Side-chain replacements in an antibody Fv directed at an eL8/eL30/eS12/Gadd45 domain protein

The target is a ribosomal protein eL8/eL30/eS12/Gadd45 domain-containing protein, or one domain of it, from an unclassified Gemmatimonadota bacterium. All structures and effects described here are computed predictions for the binding interface, not measurements.

Target sequence: MTDAVTRLLGLGLRARRVVLGVAGVRARLQRGRLACVVLAADASPRTRDKVERLALARGVPVVRGPAAERLGAGLGRAAVQAVGVADAGLARGLVASSGG

Starting Fv: VH: EVQLQESGPSLVKPSQTLSLTCSVTGDSVRYYIWSWIRKFPGNKLEYMGYIQVEGGTKYHPSLKSRISITRDTSKNQYYLQLNSVTTEDTATYYCARLSPDYWGQGTSVTVSS VL: DIVLTQSPATLSVTPGDSVSLSCRASQSVSDLLHWYQQKSHESPRLLIKYATESVSGIPSRFSGSGSGTDFTLSINSVETEDFGMYFCQQRNILPFTFGGGTKLEIK

Predicted complex (target, then binder):
Amino acid sequence: MTDAVTRLLGLGLRARRVVLGVAGVRARLQRGRLACVVLAADASPRTRDKVERLALARGVPVVRGPAAERLGAGLGRAAVQAVGVADAGLARGLVASSGG
Amino acid sequence: EVQLQESGPSLVKPSQTLSLTCSVTGDSVRYYIWSWIRKFPGNKLEYMGYIQVEGGTKYHPSLKSRISITRDTSKNQYYLQLNSVTTEDTATYYCARLSPDYWGQGTSVTVSS
Amino acid sequence: DIVLTQSPATLSVTPGDSVSLSCRASQSVSDLLHWYQQKSHESPRLLIKYATESVSGIPSRFSGSGSGTDFTLSINSVETEDFGMYFCQQRNILPFTFGGGTKLEIK
């Protein structure tokens, strides 16, 4: 599950279909250009609330990710608390991998 | 083309549980955010709550103690359950996808003895 | 809860008139305000999203303006099919709330 999520996001990053980080995700949500958001399991309550509220306001579902350090490692980064996914097909793959 | 259709009883007695089904075609209830909205006599609309990916739900605070929204991805349906109804729950109930917007036709429910 | 106050409650016009419908929020909702039309025996129909954005399939005579707390839906040259109820909805903070509606009717 977790490895499938990070693998799919890595493919998306190479195809320029994702945006990394809370600030980037929130900026993209303002434009309504995301299919889903992956939020790190250990994101602070404040960060989680800010991202989730804006995602909901824009009709964008939120997928639970692994801890920020694991999420970042799978993307060639240190820690990443949020990932925005612009591509609908990638978003569907992530949802399928997370269960439902 | 995405289509939503509500189904369920048109008459429910007070204190009983209202159960409605939204049948979805054209996309999977597994994706997006799926909502229930109701319109009271007198044209007042109320957003009741939603279910999204991974089964996460959020509800209107005034309904939180008696509402449940669930889904069955194999049947491509999602459901509203409202416990302990009163005549104040008489309304037209809509299922809807939050964004992009698709709405069902609505189903009228009367709560009466 | 964020209260949306729509005015006027009823607007009586002749086809061809241009009209403006007001929606005022009790606190800022940024641009997270949507406009719906609902005709008798129909489900709500999204007309304008995010205060000002057009919706595919909606006639260009419908337009939206405003941000924060004051919002306007404009209908340029009302047609007979436009009569019905109009609602604003905010999606900034749960519970998402709707205005009380404006009835657009023939004079």

The site comprises a helix carrying Arg53, Leu56 and Arg58, a loop and strand running from Gly59 to Arg64, and a C-terminal stretch carrying Arg92, Val95 and Ser98. Numbering is sequential along each chain. Each mutant is compared with the baseline, the best design so far.

The first mutant has tyrosine in place of light-chain Phe96, which packs against target Leu56. Its predicted affinity comes out far behind the starting design, which remains the baseline. No reliable pose emerges, so contacts cannot explain why an added hydroxyl costs so much in this background.

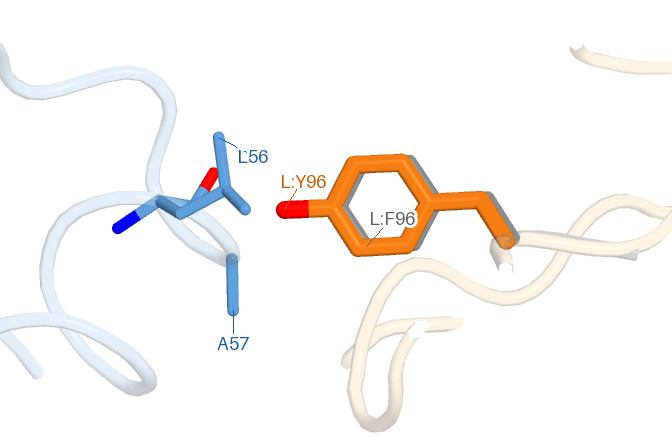
Tyrosine (orange) in place of light-chain Phe96 (gray), laid onto the earlier pose beside target Leu56 and Ala57 (blue). Dashes in these pictures mark polar contacts in a single prediction; the text follows the consensus of the predictions, so the two can differ.

Glutamate in place of light-chain Asn92 changes a residue that hydrogen-bonds to target Arg53. It strengthens the modelled association and is carried forward. The glutamate only grazes Arg53, so the gain may reflect attraction between opposite charges over a distance.

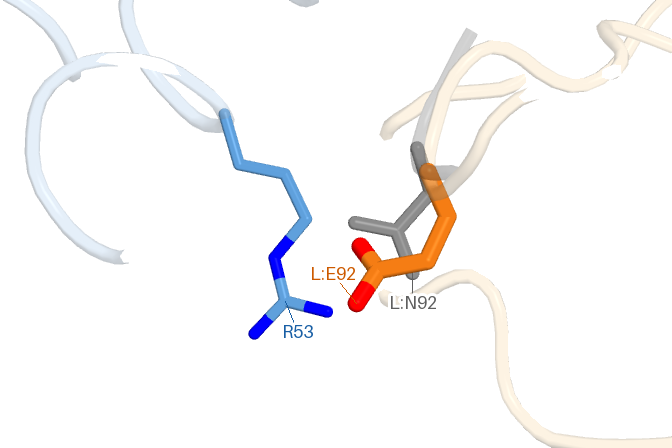
Glutamate in place of light-chain Asn92, with target Arg53.

Leucine in place of light-chain Ile93 alters a side chain that just reaches target Arg53. The predicted interaction is essentially unaffected, and isoleucine stays. Leucine rests more fully against the arginine, but this extra packing apparently adds little.

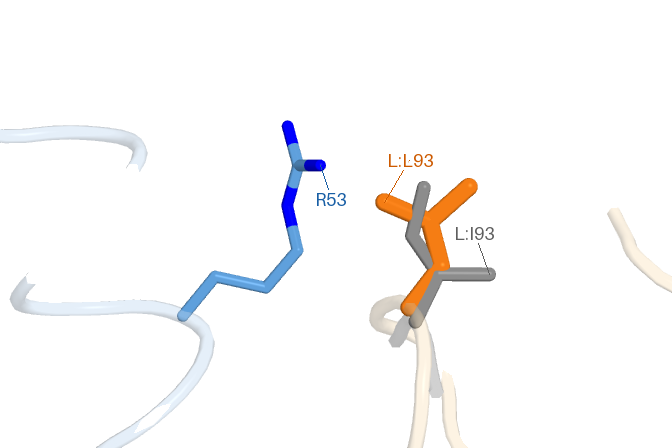
Leucine in place of light-chain Ile93, with target Arg53.

Methionine in place of heavy-chain Ile33 changes a residue lying against target Leu56, Gly59 and Pro61. It is predicted to be highly detrimental to binding and is dropped. The complex cannot be modelled with confidence. A compact, branched side chain may fit this loop better than a long, flexible one.

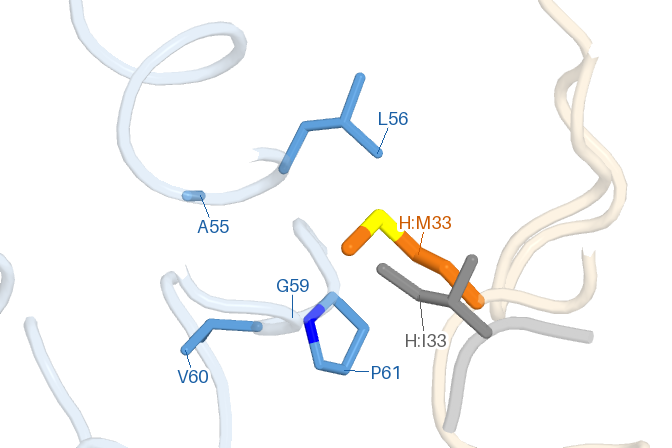
Methionine in place of heavy-chain Ile33, with target Leu56, Gly59 and Pro61.

The next mutant combines phenylalanine in place of heavy-chain Tyr32, serine in place of heavy-chain Glu54 and glycine in place of light-chain Glu53. Tyr32 hydrogen-bonds to target Arg92, and Glu53 brushes target Arg58. Glu54 packs on target Val63 and hydrogen-bonds to Ser98 and the Arg64 backbone. Computed affinity is severely compromised, and the baseline stands. There is no dependable pose; lost hydrogen bonds are a plausible cause, but no single replacement can be blamed.

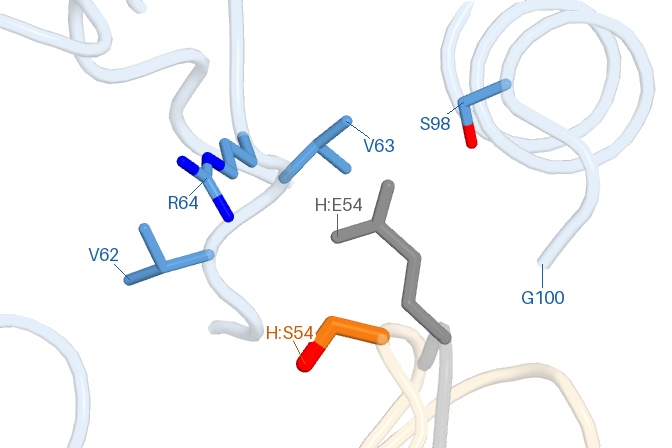
Serine in place of heavy-chain Glu54, laid onto the earlier pose near target Val63, Arg64 and Ser98.

Leucine in place of light-chain Phe96 again changes the ring that meets target Leu56. The replacement is predicted to destabilize binding and is not kept. Leucine hardly reaches Leu56, and new packing of heavy-chain Val53 on target Val63 does not compensate. The smaller side chain probably leaves space unfilled.

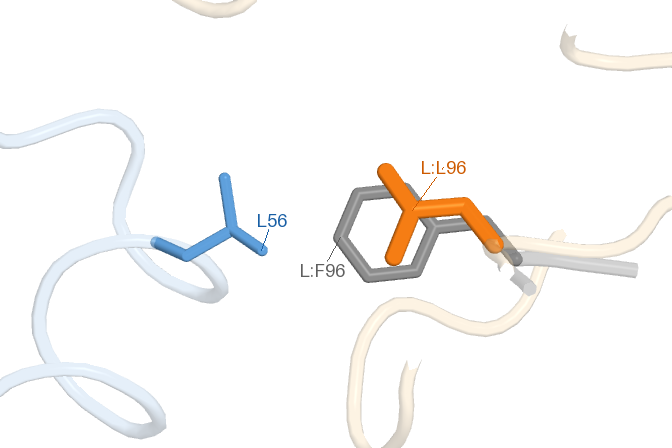
Leucine in place of light-chain Phe96, with target Leu56.

Valine in place of heavy-chain Tyr31 exchanges a ring that lies on target Arg92 and Val95. The mutant falls far behind in predicted affinity, so tyrosine remains. No convincing pose results, perhaps because valine is too short to cover both helix residues.

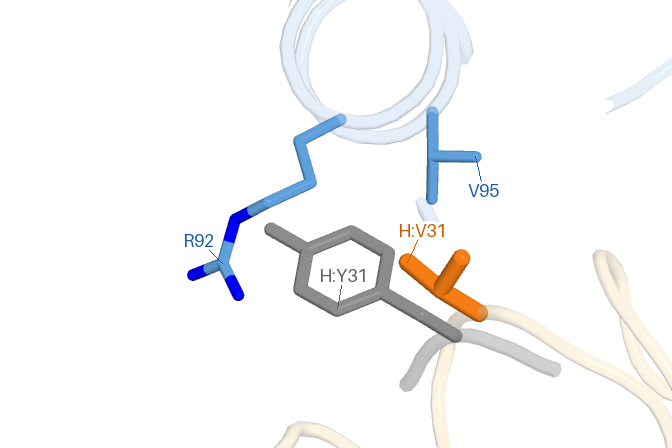
Valine in place of heavy-chain Tyr31, with target Arg92 and Val95.

Glutamine in place of heavy-chain Glu54 alters the residue that meets target Val63, Ser98 and the Arg64 backbone. It greatly strengthens the modelled association and joins the baseline. Glutamine keeps those contacts, packs on Arg64 and adds a hydrogen bond to it through its own backbone. Heavy-chain Val53 gains packing on target Val63, while heavy-chain Gln52 loses packing on target Pro61. A neutral amide can donate as well as accept hydrogen bonds and is easier to bury than a carboxylate, which likely suits this strand edge.

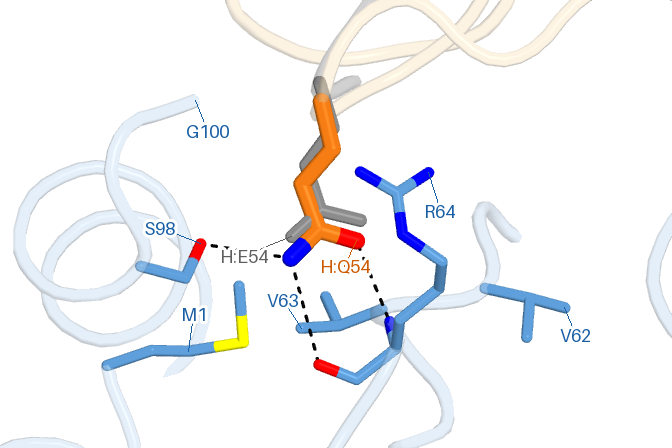
Glutamine in place of heavy-chain Glu54, with target Val63, Arg64 and Ser98.

Tyrosine in place of light-chain Phe96, the ring against target Leu56, is now tested on this baseline. The computed interaction is about the same, and phenylalanine is retained. Tyrosine hydrogen-bonds to the Leu56 backbone, but light-chain Leu94 loses its packing on Leu56 and heavy-chain Ser99 its packing on target Gly59. These changes may cancel. The contrast with the first mutant suggests that the effect depends on the rest of the interface.

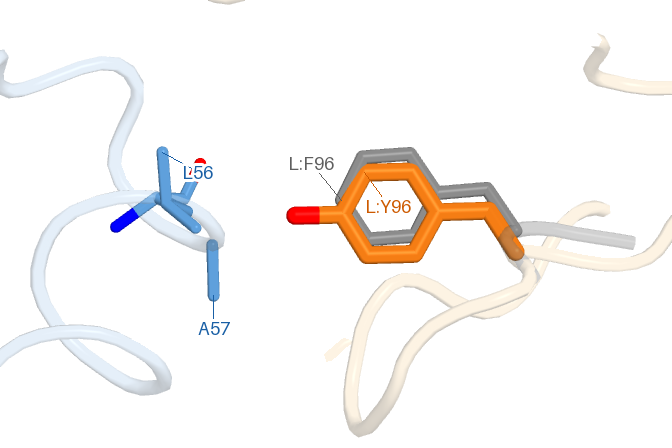
Tyrosine in place of light-chain Phe96, with target Leu56 and Ala57.

Another mutant has valine in place of heavy-chain Gln52, methionine in place of heavy-chain Val53 and tyrosine in place of light-chain Phe96. Gln52 hydrogen-bonds to the target Val62 backbone, Val53 sits on target Pro61, Val63 and Val95, and Phe96 meets Leu56. The set is predicted to be strongly detrimental and is discarded. No trustworthy pose is found. Since tyrosine alone is tolerated on this baseline, suspicion falls on the heavy-chain pair, whose effects cannot be separated.

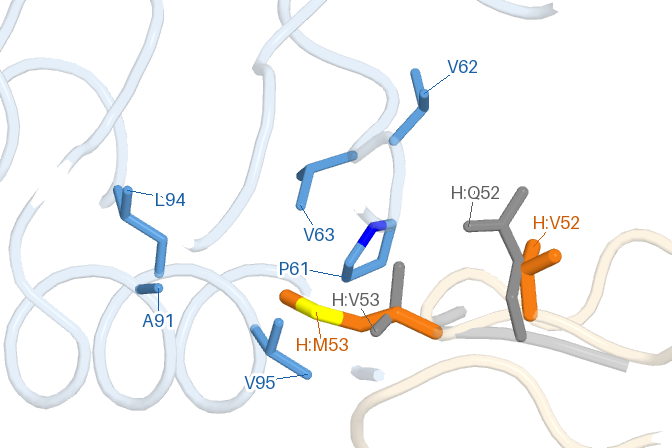
Valine in place of heavy-chain Gln52 and methionine in place of Val53, laid onto the earlier pose near target Pro61, Val62, Val63 and Val95.

Isoleucine in place of heavy-chain Gly56 adds a side chain where the binder skims target Arg64. Predicted affinity is essentially unaltered, and the baseline is unchanged. Isoleucine packs on Arg64, so there is room for bulk, though apparently little reward for it alone.

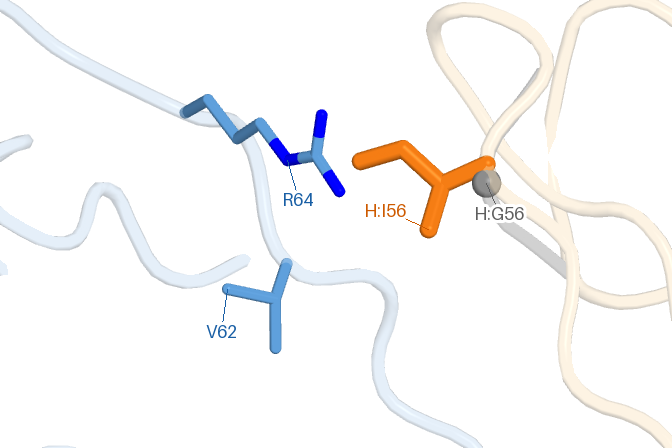
Isoleucine in place of heavy-chain Gly56, with target Val62 and Arg64.

Tryptophan in place of heavy-chain Gln52 exchanges the amide that bonds to the target Val62 backbone. It is predicted to be strongly destabilizing and is not adopted. The pose becomes uncertain. The large ring probably cannot reproduce the hydrogen bond and may crowd the strand.

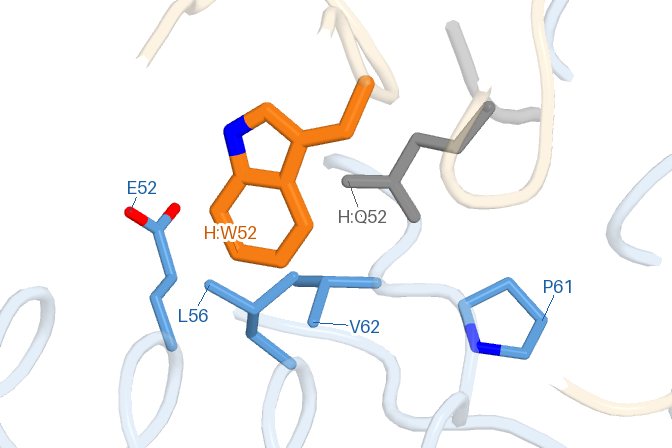
Tryptophan in place of heavy-chain Gln52, with target Leu56, Pro61 and Val62.

The next mutant has glutamate in place of heavy-chain Gln54, histidine in place of heavy-chain Lys58 and serine in place of light-chain Asp31. Gln54 engages target Val63, Arg64 and Ser98, Lys58 grazes target Glu52, and Asp31 forms a salt bridge with target Arg58. Predicted affinity comes out far behind, and the baseline holds. Histidine and serine make no lasting target contact, and glutamate loses the packing and the extra hydrogen bond at Arg64. Heavy-chain Val53 and Arg71 also release target Val63 and Gly100, respectively. The earlier single replacement at position 54 implicates the glutamate, although the lost salt bridge may contribute.

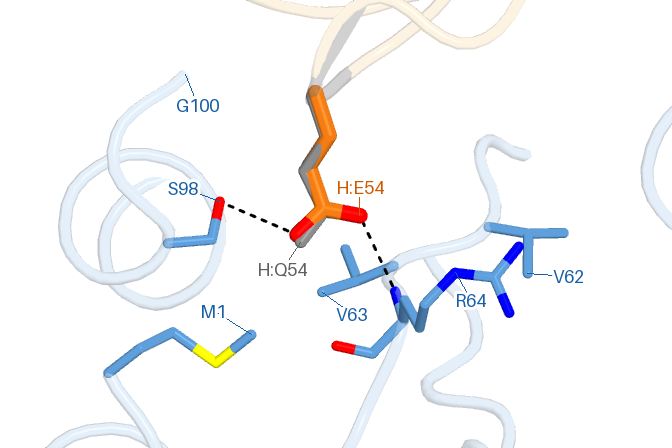
Glutamate in place of heavy-chain Gln54, with target Val63, Arg64 and Ser98.

Glutamate in place of light-chain Asp31 lengthens the acid paired with target Arg58. It does not appreciably alter the modelled association, and aspartate stays. The salt bridge persists, suggesting that the flexible arginine accommodates either length.

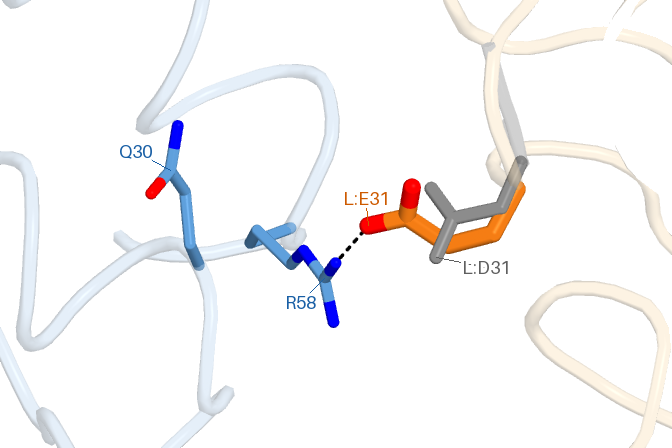
Glutamate in place of light-chain Asp31, with target Arg58.

Serine in place of heavy-chain Lys58 shortens a side chain in marginal contact with target Glu52. The predicted interaction is largely unaffected, and lysine is kept. Serine makes no stable target contact, so the lysine probably contributes little.

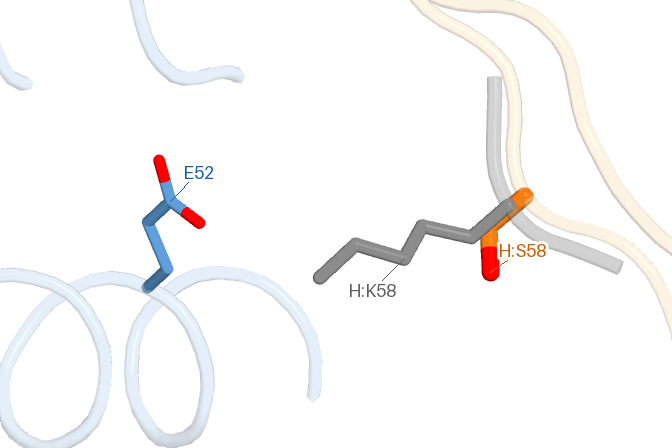
Serine in place of heavy-chain Lys58, with target Glu52.

A further mutant combines isoleucine in place of heavy-chain Gly56, aspartate in place of light-chain Glu92 and tyrosine in place of light-chain Phe96. Gly56 and Glu92 lightly touch target Arg64 and Arg53, respectively, and Phe96 packs on Leu56. The combination is predicted to benefit binding and becomes the baseline. Aspartate forms a salt bridge with Arg53, isoleucine packs on Arg64, and tyrosine only brushes Leu56 and Ala57. Light-chain Leu94 and heavy-chain Ser99 again lose their packing. The other two replacements are neutral singly, which makes the salt bridge a plausible source of the gain, but aspartate is never tested alone.

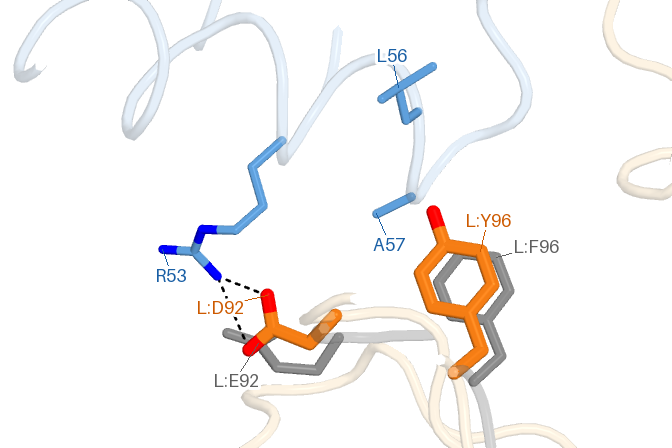
Aspartate in place of light-chain Glu92 and tyrosine in place of Phe96, with target Arg53, Leu56 and Ala57.

This mutant is the best design overall, with a confidently modelled interface and predicted binding far better than at the start. It carries heavy-chain Gln54 and Ile56 and light-chain Asp92 and Tyr96.

Final Fv: VH: EVQLQESGPSLVKPSQTLSLTCSVTGDSVRYYIWSWIRKFPGNKLEYMGYIQVQGITKYHPSLKSRISITRDTSKNQYYLQLNSVTTEDTATYYCARLSPDYWGQGTSVTVSS VL: DIVLTQSPATLSVTPGDSVSLSCRASQSVSDLLHWYQQKSHESPRLLIKYATESVSGIPSRFSGSGSGTDFTLSINSVETEDFGMYFCQQRDILPYTFGGGTKLEIK

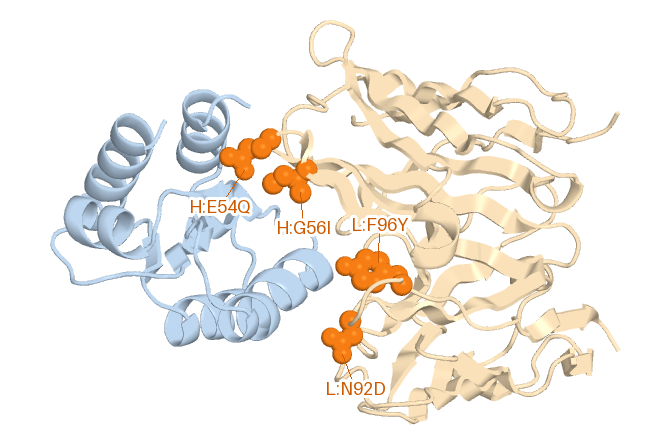
The final complex, with the target pale blue, the binder pale orange and side chains that differ from the start as orange spheres.

For this target, the predictions favor neutral amides along the Val62 to Arg64 strand: glutamine at heavy-chain 52 and at 54, where it gives the largest single gain. They favor compact hydrophobic residues around target Pro61, namely heavy-chain Ile33 and Val53, although the latter is never varied alone. Heavy-chain Tyr31 covers target Arg92 and Val95, while Tyr32 and Asp27 supply polar partners for Arg92. Target Arg53 favors an acid at light-chain 92, and Leu56 an aromatic ring at light-chain 96, with tyrosine tolerated only in some backgrounds.

Light-chain 93 and heavy-chain 56 and 58 appear permissive, and either acid serves at light-chain 31, whose salt bridge is absent from the final model. The predictions disfavor small aliphatic residues at heavy-chain 31 and light-chain 96, methionine at heavy-chain 33, tryptophan at heavy-chain 52 and, despite the nearby target Arg64, glutamate at heavy-chain 54.